# Designing a minibinder for a TetR family regulator

The target is a TetR family transcriptional regulator from Coriobacteriia, and the site in question is chemically mixed. Short stretches of helix and loop present charged side chains, serine and threonine hydroxyls, a tyrosine ring and exposed backbone. A binder has to displace water from these groups and offer enough in return, through well-placed polar partners and close packing. Every structure and binding outcome described here is computed, and none has been measured.

Target sequence: MTAVQSSSREKILAAARNEFWKHGFEKASLRTIAQQTHMTTGAIYGYFTSKQALFDALVEPAAAGLLALFEKAQEDFYALSPDKQGMEAMLDYTLAVSKRITEALYANRDSFLLVLEKAGGTPWENYVDRFVEIEVKSTAEYIEICNARSNESMSPISGILAHALARSYFSCVFEIFYNEPDEGIAATYIQELVYFYHSGYASLFDKLRS

Starting binder, 64 residues: DEEIIATIEMIKYLTSRMQELDKALQELDDKDDIEEGLKLEEKMSQAYHEYRSNMDKLKKLLNQ

Folding the sequences together gives this model.
Amino acid sequence: MTAVQSSSREKILAAARNEFWKHGFEKASLRTIAQQTHMTTGAIYGYFTSKQALFDALVEPAAAGLLALFEKAQEDFYALSPDKQGMEAMLDYTLAVSKRITEALYANRDSFLLVLEKAGGTPWENYVDRFVEIEVKSTAEYIEICNARSNESMSPISGILAHALARSYFSCVFEIFYNEPDEGIAATYIQELVYFYHSGYASLFDKLRS
Amino acid sequence: DEEIIATIEMIKYLTSRMQELDKALQELDDKDDIEEGLKLEEKMSQAYHEYRSNMDKLKKLLNQ
Repeated sequence: MTAVQSSSREKILAAARNEFWKHGFEKASLRTIAQQTHMTTGAIYGYFTSKQALFDALVEPAAAGLLALFEKAQEDFYALSPDKQGMEAMLDYTLAVSKRITEALYANRDSFLLVLEKAGGTPWENYVDRFVEIEVKSTAEYIEICNARSNESMSPISGILAHALARSYFSCVFEIFYNEPDEGIAATYIQELVYFYHSGYASLFDKLRS
Repeated sequence: DEEIIATIEMIKYLTSRMQELDKALQELDDKDDIEEGLKLEEKMSQAYHEYRSNMDKLKKLLNQ
């Protein structure tokens, strides 16, 4: 049985992944990638229009997919019937979503390590900020829904605090992901983190009620 | 006519420039400043995108 022969495109991507990992996006060299694939730098342009296009090919399917998964999960929560949107139901929902996010992260670990650690100088360098923005919006929506349903009125959370809490949560998630290669162990830690933040938000919302 | 001829001449110039840049990149010593290599790669990227723009322009002119 003969070995499956990689396409030139696949060989370029493999060399590029190594080069981006070693040097980051800005310092990565198309000349080095071309040399490792026995091509000229000009010949790379037959496969990828730019260094950015090459980096995107390595990370975009995984990175865009996870962001879409998180956005969809937030939208689906607010499409539930109102009796399924309480704090207790939110905990169960968030635990389920965090498991799916963990699975996606570990299914494409090399791509996520690149986008999180090596994307300086690309549009991806603020990837975590995209999650933070979604979470801040979701928190504001939750407060509005609670106020629409109850005799109690919660004050708005300050924009500074909402952003800080969302950033701290995702910083913890990606810190665990970066330092723990075992998906099962990471899933346990991330679920403990979800419990921690859920309890904190529950206490904060109680305080915001008057 | 004149615009088609000018576009073809620009494509020829850019093709020659990319070949010169490829040669310069191949001739860099392993000990050359990585910054010089990256500067040449940026020039290659600029030449390539200008080449593509002129190829698209030529296609439109020939489809009239």

In the starting model, the binder's first helix sets D22 against target T40, T41 and G42, and L25 against target R31 and T41. Binder L28, in the following loop, also rests on target R31. From the binder's second helix, E41 meets target S29, L30 and R31, while M44 and Y48 lie against target Y45. Every swap is in the binder, and each variant is built on the running best, which at first is the starting design.

## The binder loop and its flanking helices

For L28A, predicted binding to the target is much lower. The leucine lies against target R31, whose side chain offers a nonpolar stretch below its charged tip. With alanine there, the binder has no reliably modelled position on the target. A methyl group is probably too short to cover the arginine, and it may also support the loop less well. L28 stays.

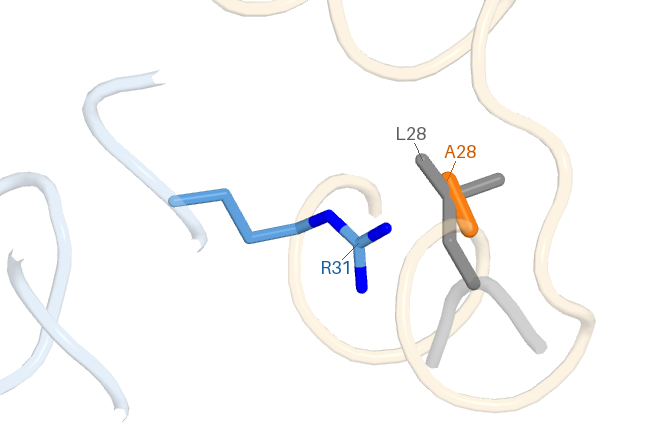
L28A is shown beside target R31, with the variant laid onto the earlier design's pose, the old side chain gray, the new one orange and the target blue. Only one of the repeated predictions is pictured each time, with dashes for its possible hydrogen bonds; the text goes by what most predictions agree on, which may be fewer bonds.

In the presence of L38S/S45D, modelled binding appears diminished. Binder L38 only grazes target E26 through S29 and K51, and serine keeps no lasting contact there. Binder D45 gains a hydrogen bond to target Y45, which the original serine hardly reaches. Elsewhere, binder D22 and M44 gain packing on target T40 and G42 respectively, while binder E41 loses its packing on target S29. Either swap could be responsible for the decline, and neither is kept.

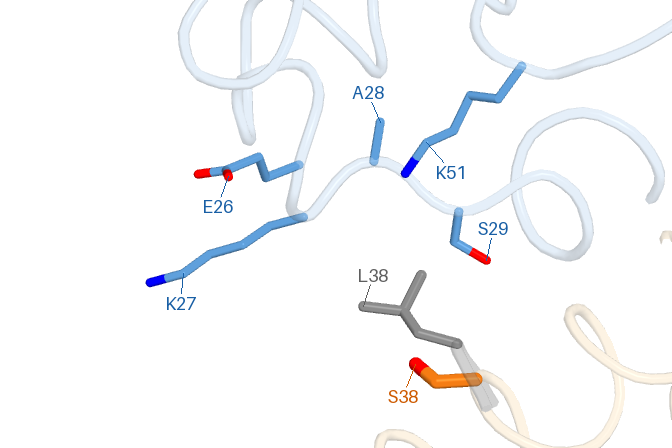
L38S is shown with target E26, K27, A28, S29 and K51.

After L25Q, the binder is predicted to hold on to the target far more loosely than the running best does. The leucine sits against target R31 and T41, whereas the glutamine variant gives no trustworthy model of the complex. Glutamine is of broadly similar size, so the likely trouble is a polar amide in a space suited to a compact, nonpolar side chain. The swap is dropped.

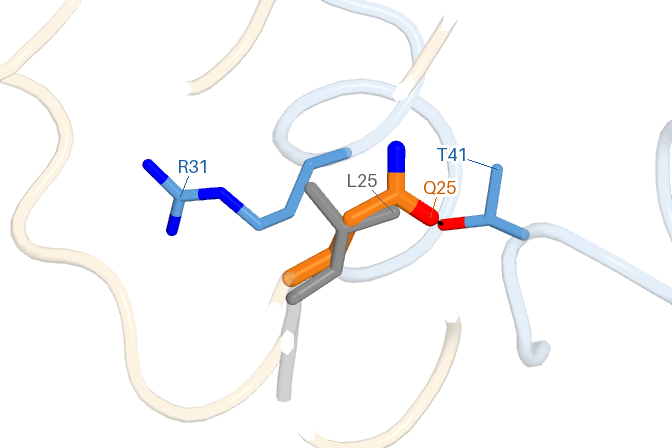
L25Q is shown with target R31 and T41.

## The patch around target Y45

After Y48L, the prediction is that the binder binds much more loosely. Binder Y48 rests on target Y45 and T49, and with leucine the placement of the whole binder becomes uncertain. Leucine is hydrophobic too, which suggests that this position needs the reach or the flat face of an aromatic ring. The starting design remains the running best.

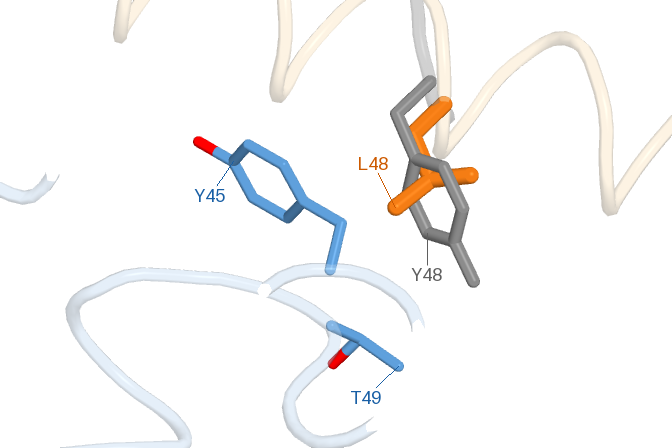
Y48L is shown with target Y45 and T49.

For S45E, predicted binding to the target is higher. Where the serine only brushes target Y45, the glutamate packs against target Y45 and S50 and hydrogen-bonds to the backbone of target K51. Its length plausibly lets it lie along the surface and still bring a carboxylate to the backbone. Its neighbours engage as well: binder M44 settles against target G42, and binder Y48 and H49 hydrogen-bond to the backbone of target Y45 and T49 respectively. The earlier aspartate made no such bond to target K51, although it came with a second swap and is an imperfect comparison. S45E is carried forward.

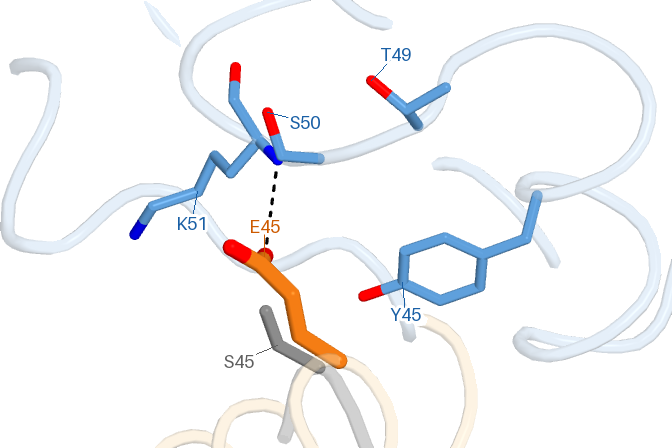
S45E is shown with target Y45, T49, S50 and K51.

## The binder's first helix

In the presence of D22E, computed binding appears unaffected. The aspartate hydrogen-bonds to target T40 and to the backbone of target T41 and G42, at the start of a helix, where free amide groups generally welcome a carboxylate. Glutamate keeps the backbone bonds and trades the bond to target T40 for packing on T40 and T41, while binder M44 loses its packing on target G42. Either acid seems able to cap this helix, and the running best keeps D22.

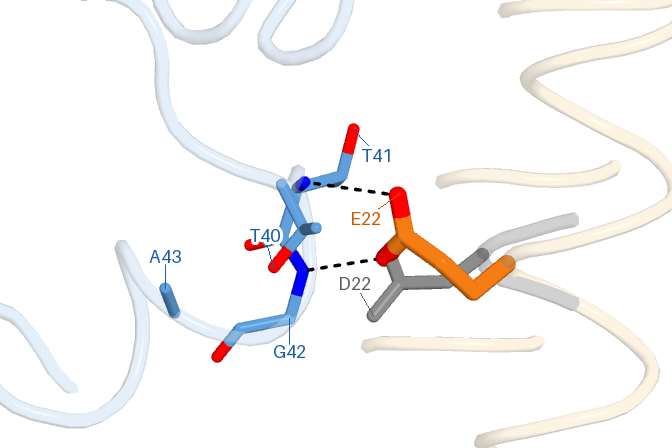
D22E is shown with target T40, T41, G42 and A43.

After E2P, the binder is expected to hold on about as tightly as the running best does. Neither residue makes a persistent contact with the target. Proline disrupts the middle of a helix but is often tolerated in the first turn, which may be why it costs nothing evident here. The swap is not adopted.

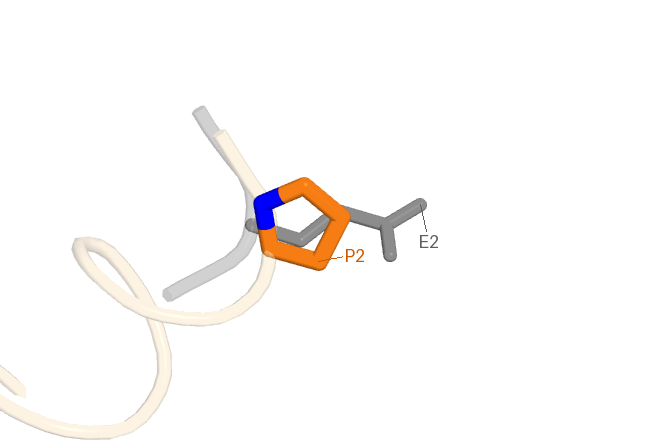
E2P is shown with no target residue close enough to be drawn.

After Q26L, the modelled binder likely binds as before. The glutamine only skims target T40, and the leucine finds no regular partner. Added hydrophobicity presumably earns little when the side chain has no target surface to cover. Binder Q26 stays.

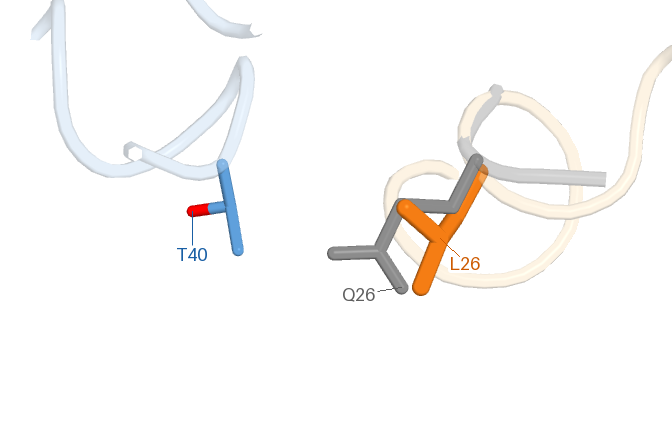
Q26L is shown with target T40.

## Along the binder's second helix

For I34H, computed binding to the target is higher. The isoleucine has no sustained contact with the target, while histidine forms a hydrogen bond to the backbone of target K27. An imidazole ring can donate to a carbonyl, which a hydrocarbon side chain cannot do. Binder E35 also gains a salt bridge with target K27, and binder E45 a hydrogen bond to target Y45, so some of the benefit may come from better seating of the whole helix. I34H joins S45E in the running best.

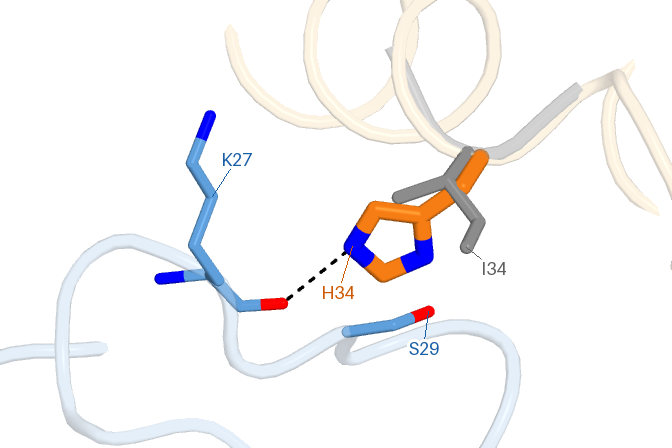
I34H is shown with target K27 and S29.

In the presence of M44F/H49Q, predicted binding appears enhanced. Phenylalanine covers target G42 and Y45 as the methionine does, and a rigid ring may fit well over the surface that a glycine leaves open. Binder H49 is by now only in glancing contact with target T49 and S50, whereas glutamine hydrogen-bonds to the backbone of target T49. Binder R52 also comes to rest on that threonine. Neither swap is tested alone, so the credit cannot be divided, and both are carried forward.

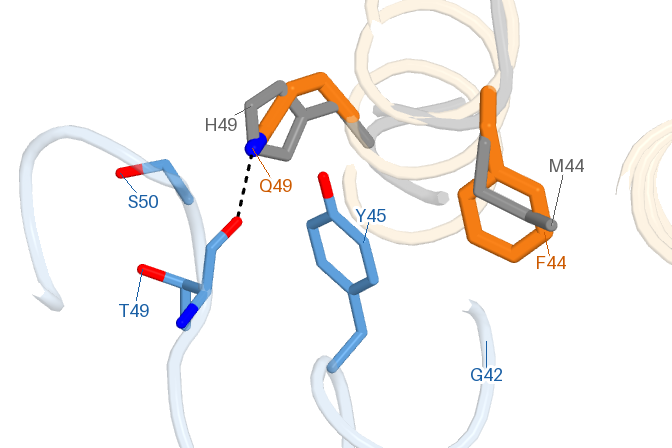
M44F/H49Q is shown with target G42, Y45, T49 and S50.

## The surface around target S29 and R31

After L25W, the binder is predicted to hold on far more loosely than the running best does. The leucine packs against target R31 and T41 and makes a backbone hydrogen bond with R31. Tryptophan retains only the packing on the arginine. Binder D22 also loses its hydrogen bonds to target T40, T41 and G42, which suggests that the bulky indole pushes the first helix away from the target. Together with L25Q, this points to limits on both size and polarity, and L25 stays.

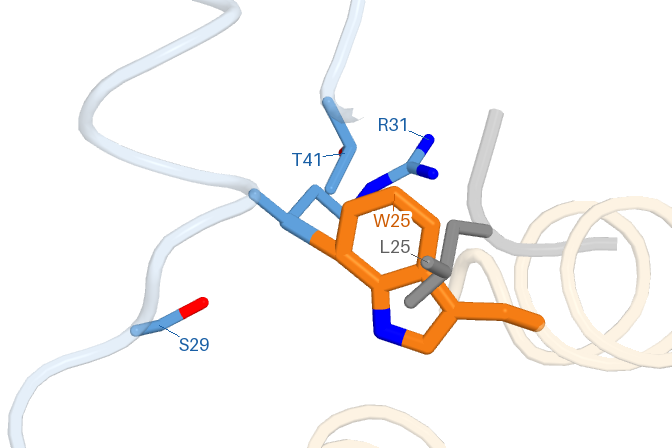
L25W is shown with target S29, R31 and T41.

After E41M, the binder is expected to bind much more loosely. The glutamate packs against target S29 and L30, and hydrogen-bonds to S29 and to the backbone of target L30 and R31. Like binder D22, it appears to cap the start of a target helix. Methionine has similar reach but no carboxylate, and the variant yields no dependable bound arrangement. Covering those backbone amides without a good acceptor is a likely cause. The swap is dropped.

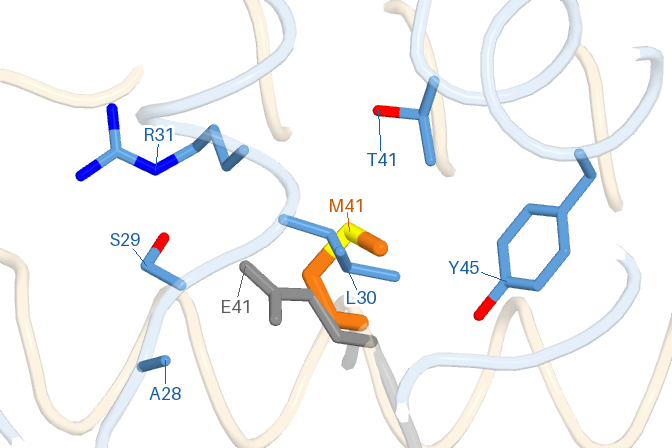
E41M is shown with target A28, S29, L30, R31, T41 and Y45.

For L38F, modelled binding to the target is lower. In the running best, the leucine lies against target K27 and S29. Phenylalanine keeps these contacts and extends to target A28, but binder H34 loses its hydrogen bond to target K27, and binder E35 its salt bridge with the same lysine. The larger ring seems to gain its packing at the expense of more useful polar contacts nearby. L38 is retained.

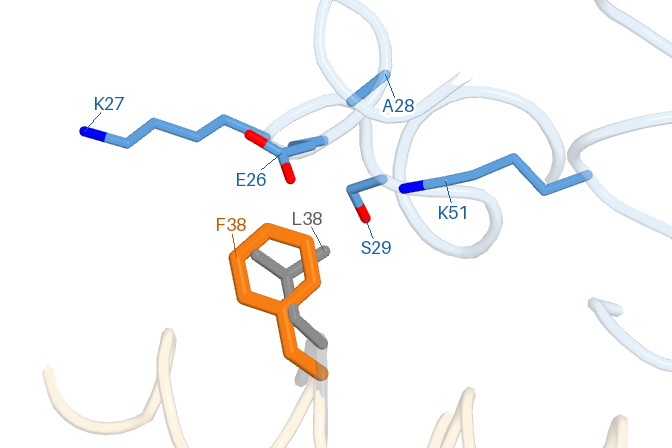
L38F is shown with target E26, K27, A28, S29 and K51.

In the presence of D29Y, computed binding appears diminished. The aspartate, in the binder loop, makes only marginal contact with target R31, while tyrosine lies against target R31 and Q35. In the running best, however, binder D30 already engages those residues, through a salt bridge to the arginine and a hydrogen bond to the glutamine, and both are lost. The ring probably displaces a neighbour better suited to this polar patch, and D29 stays.

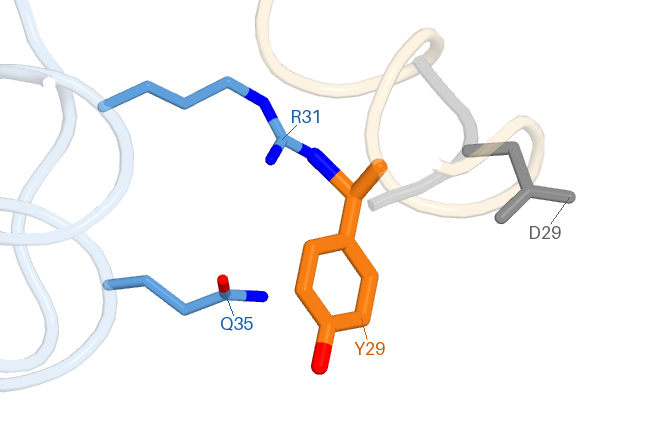
D29Y is shown with target R31 and Q35.

## The aromatic contact with target Y45 and T49

After Y48F, the binder is predicted to hold on about as tightly as the running best does. Phenylalanine preserves the packing against target Y45 and T49 and gives up the hydrogen bond to the backbone of target Y45. Set beside the large predicted loss for Y48L in the starting design, this suggests that the ring matters much more than its hydroxyl. The running best keeps Y48.

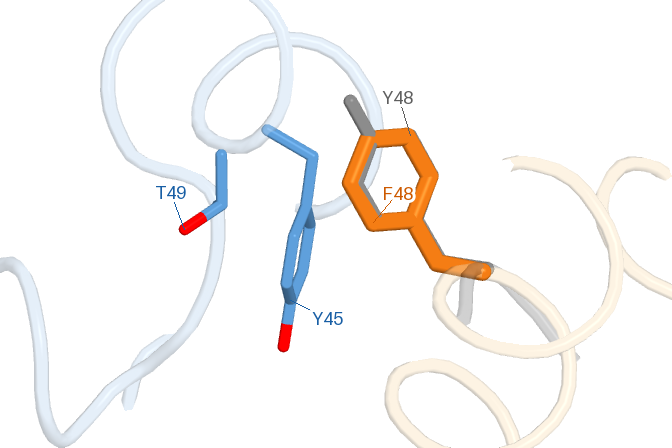
Y48F is shown with target Y45 and T49.

## The interface as a whole

The best design overall carries I34H/M44F/S45E/H49Q. It is predicted to bind far better than the starting design, and its interface is modelled with confidence.

Final sequence: DEEIIATIEMIKYLTSRMQELDKALQELDDKDDHEEGLKLEEKFEQAYQEYRSNMDKLKKLLNQ

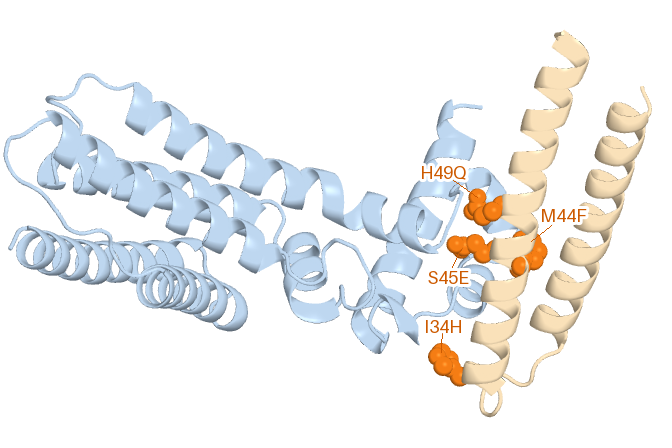
The whole final complex is shown with the target in pale blue, the binder in pale orange and the side chains that differ from the start as orange spheres.

The predictions favor a binder that brings carboxylates to the target's exposed backbone. Binder E41 serves target L30 and R31, binder E45 reaches target K51, and either aspartate or glutamate at binder position 22 serves target T41 and G42. Around these acids, they favor leucines at binder positions 25 and 28 against target R31, and an aromatic ring at binder position 48 against target Y45 and T49. Histidine at binder position 34 extends the interface to target K27, with leucine preferred nearby at position 38. Binder F44 and Q49 are supported as a pair.

The predictions argue against removing the acid at binder position 41, shrinking L28, replacing the ring at position 48 with leucine, or making position 25 polar or much bulkier. The swaps tried at binder positions 2 and 26 make little difference. Aromatic rings at binder positions 29 and 38 are best avoided, since their added packing comes with the loss of neighbouring hydrogen bonds and salt bridges.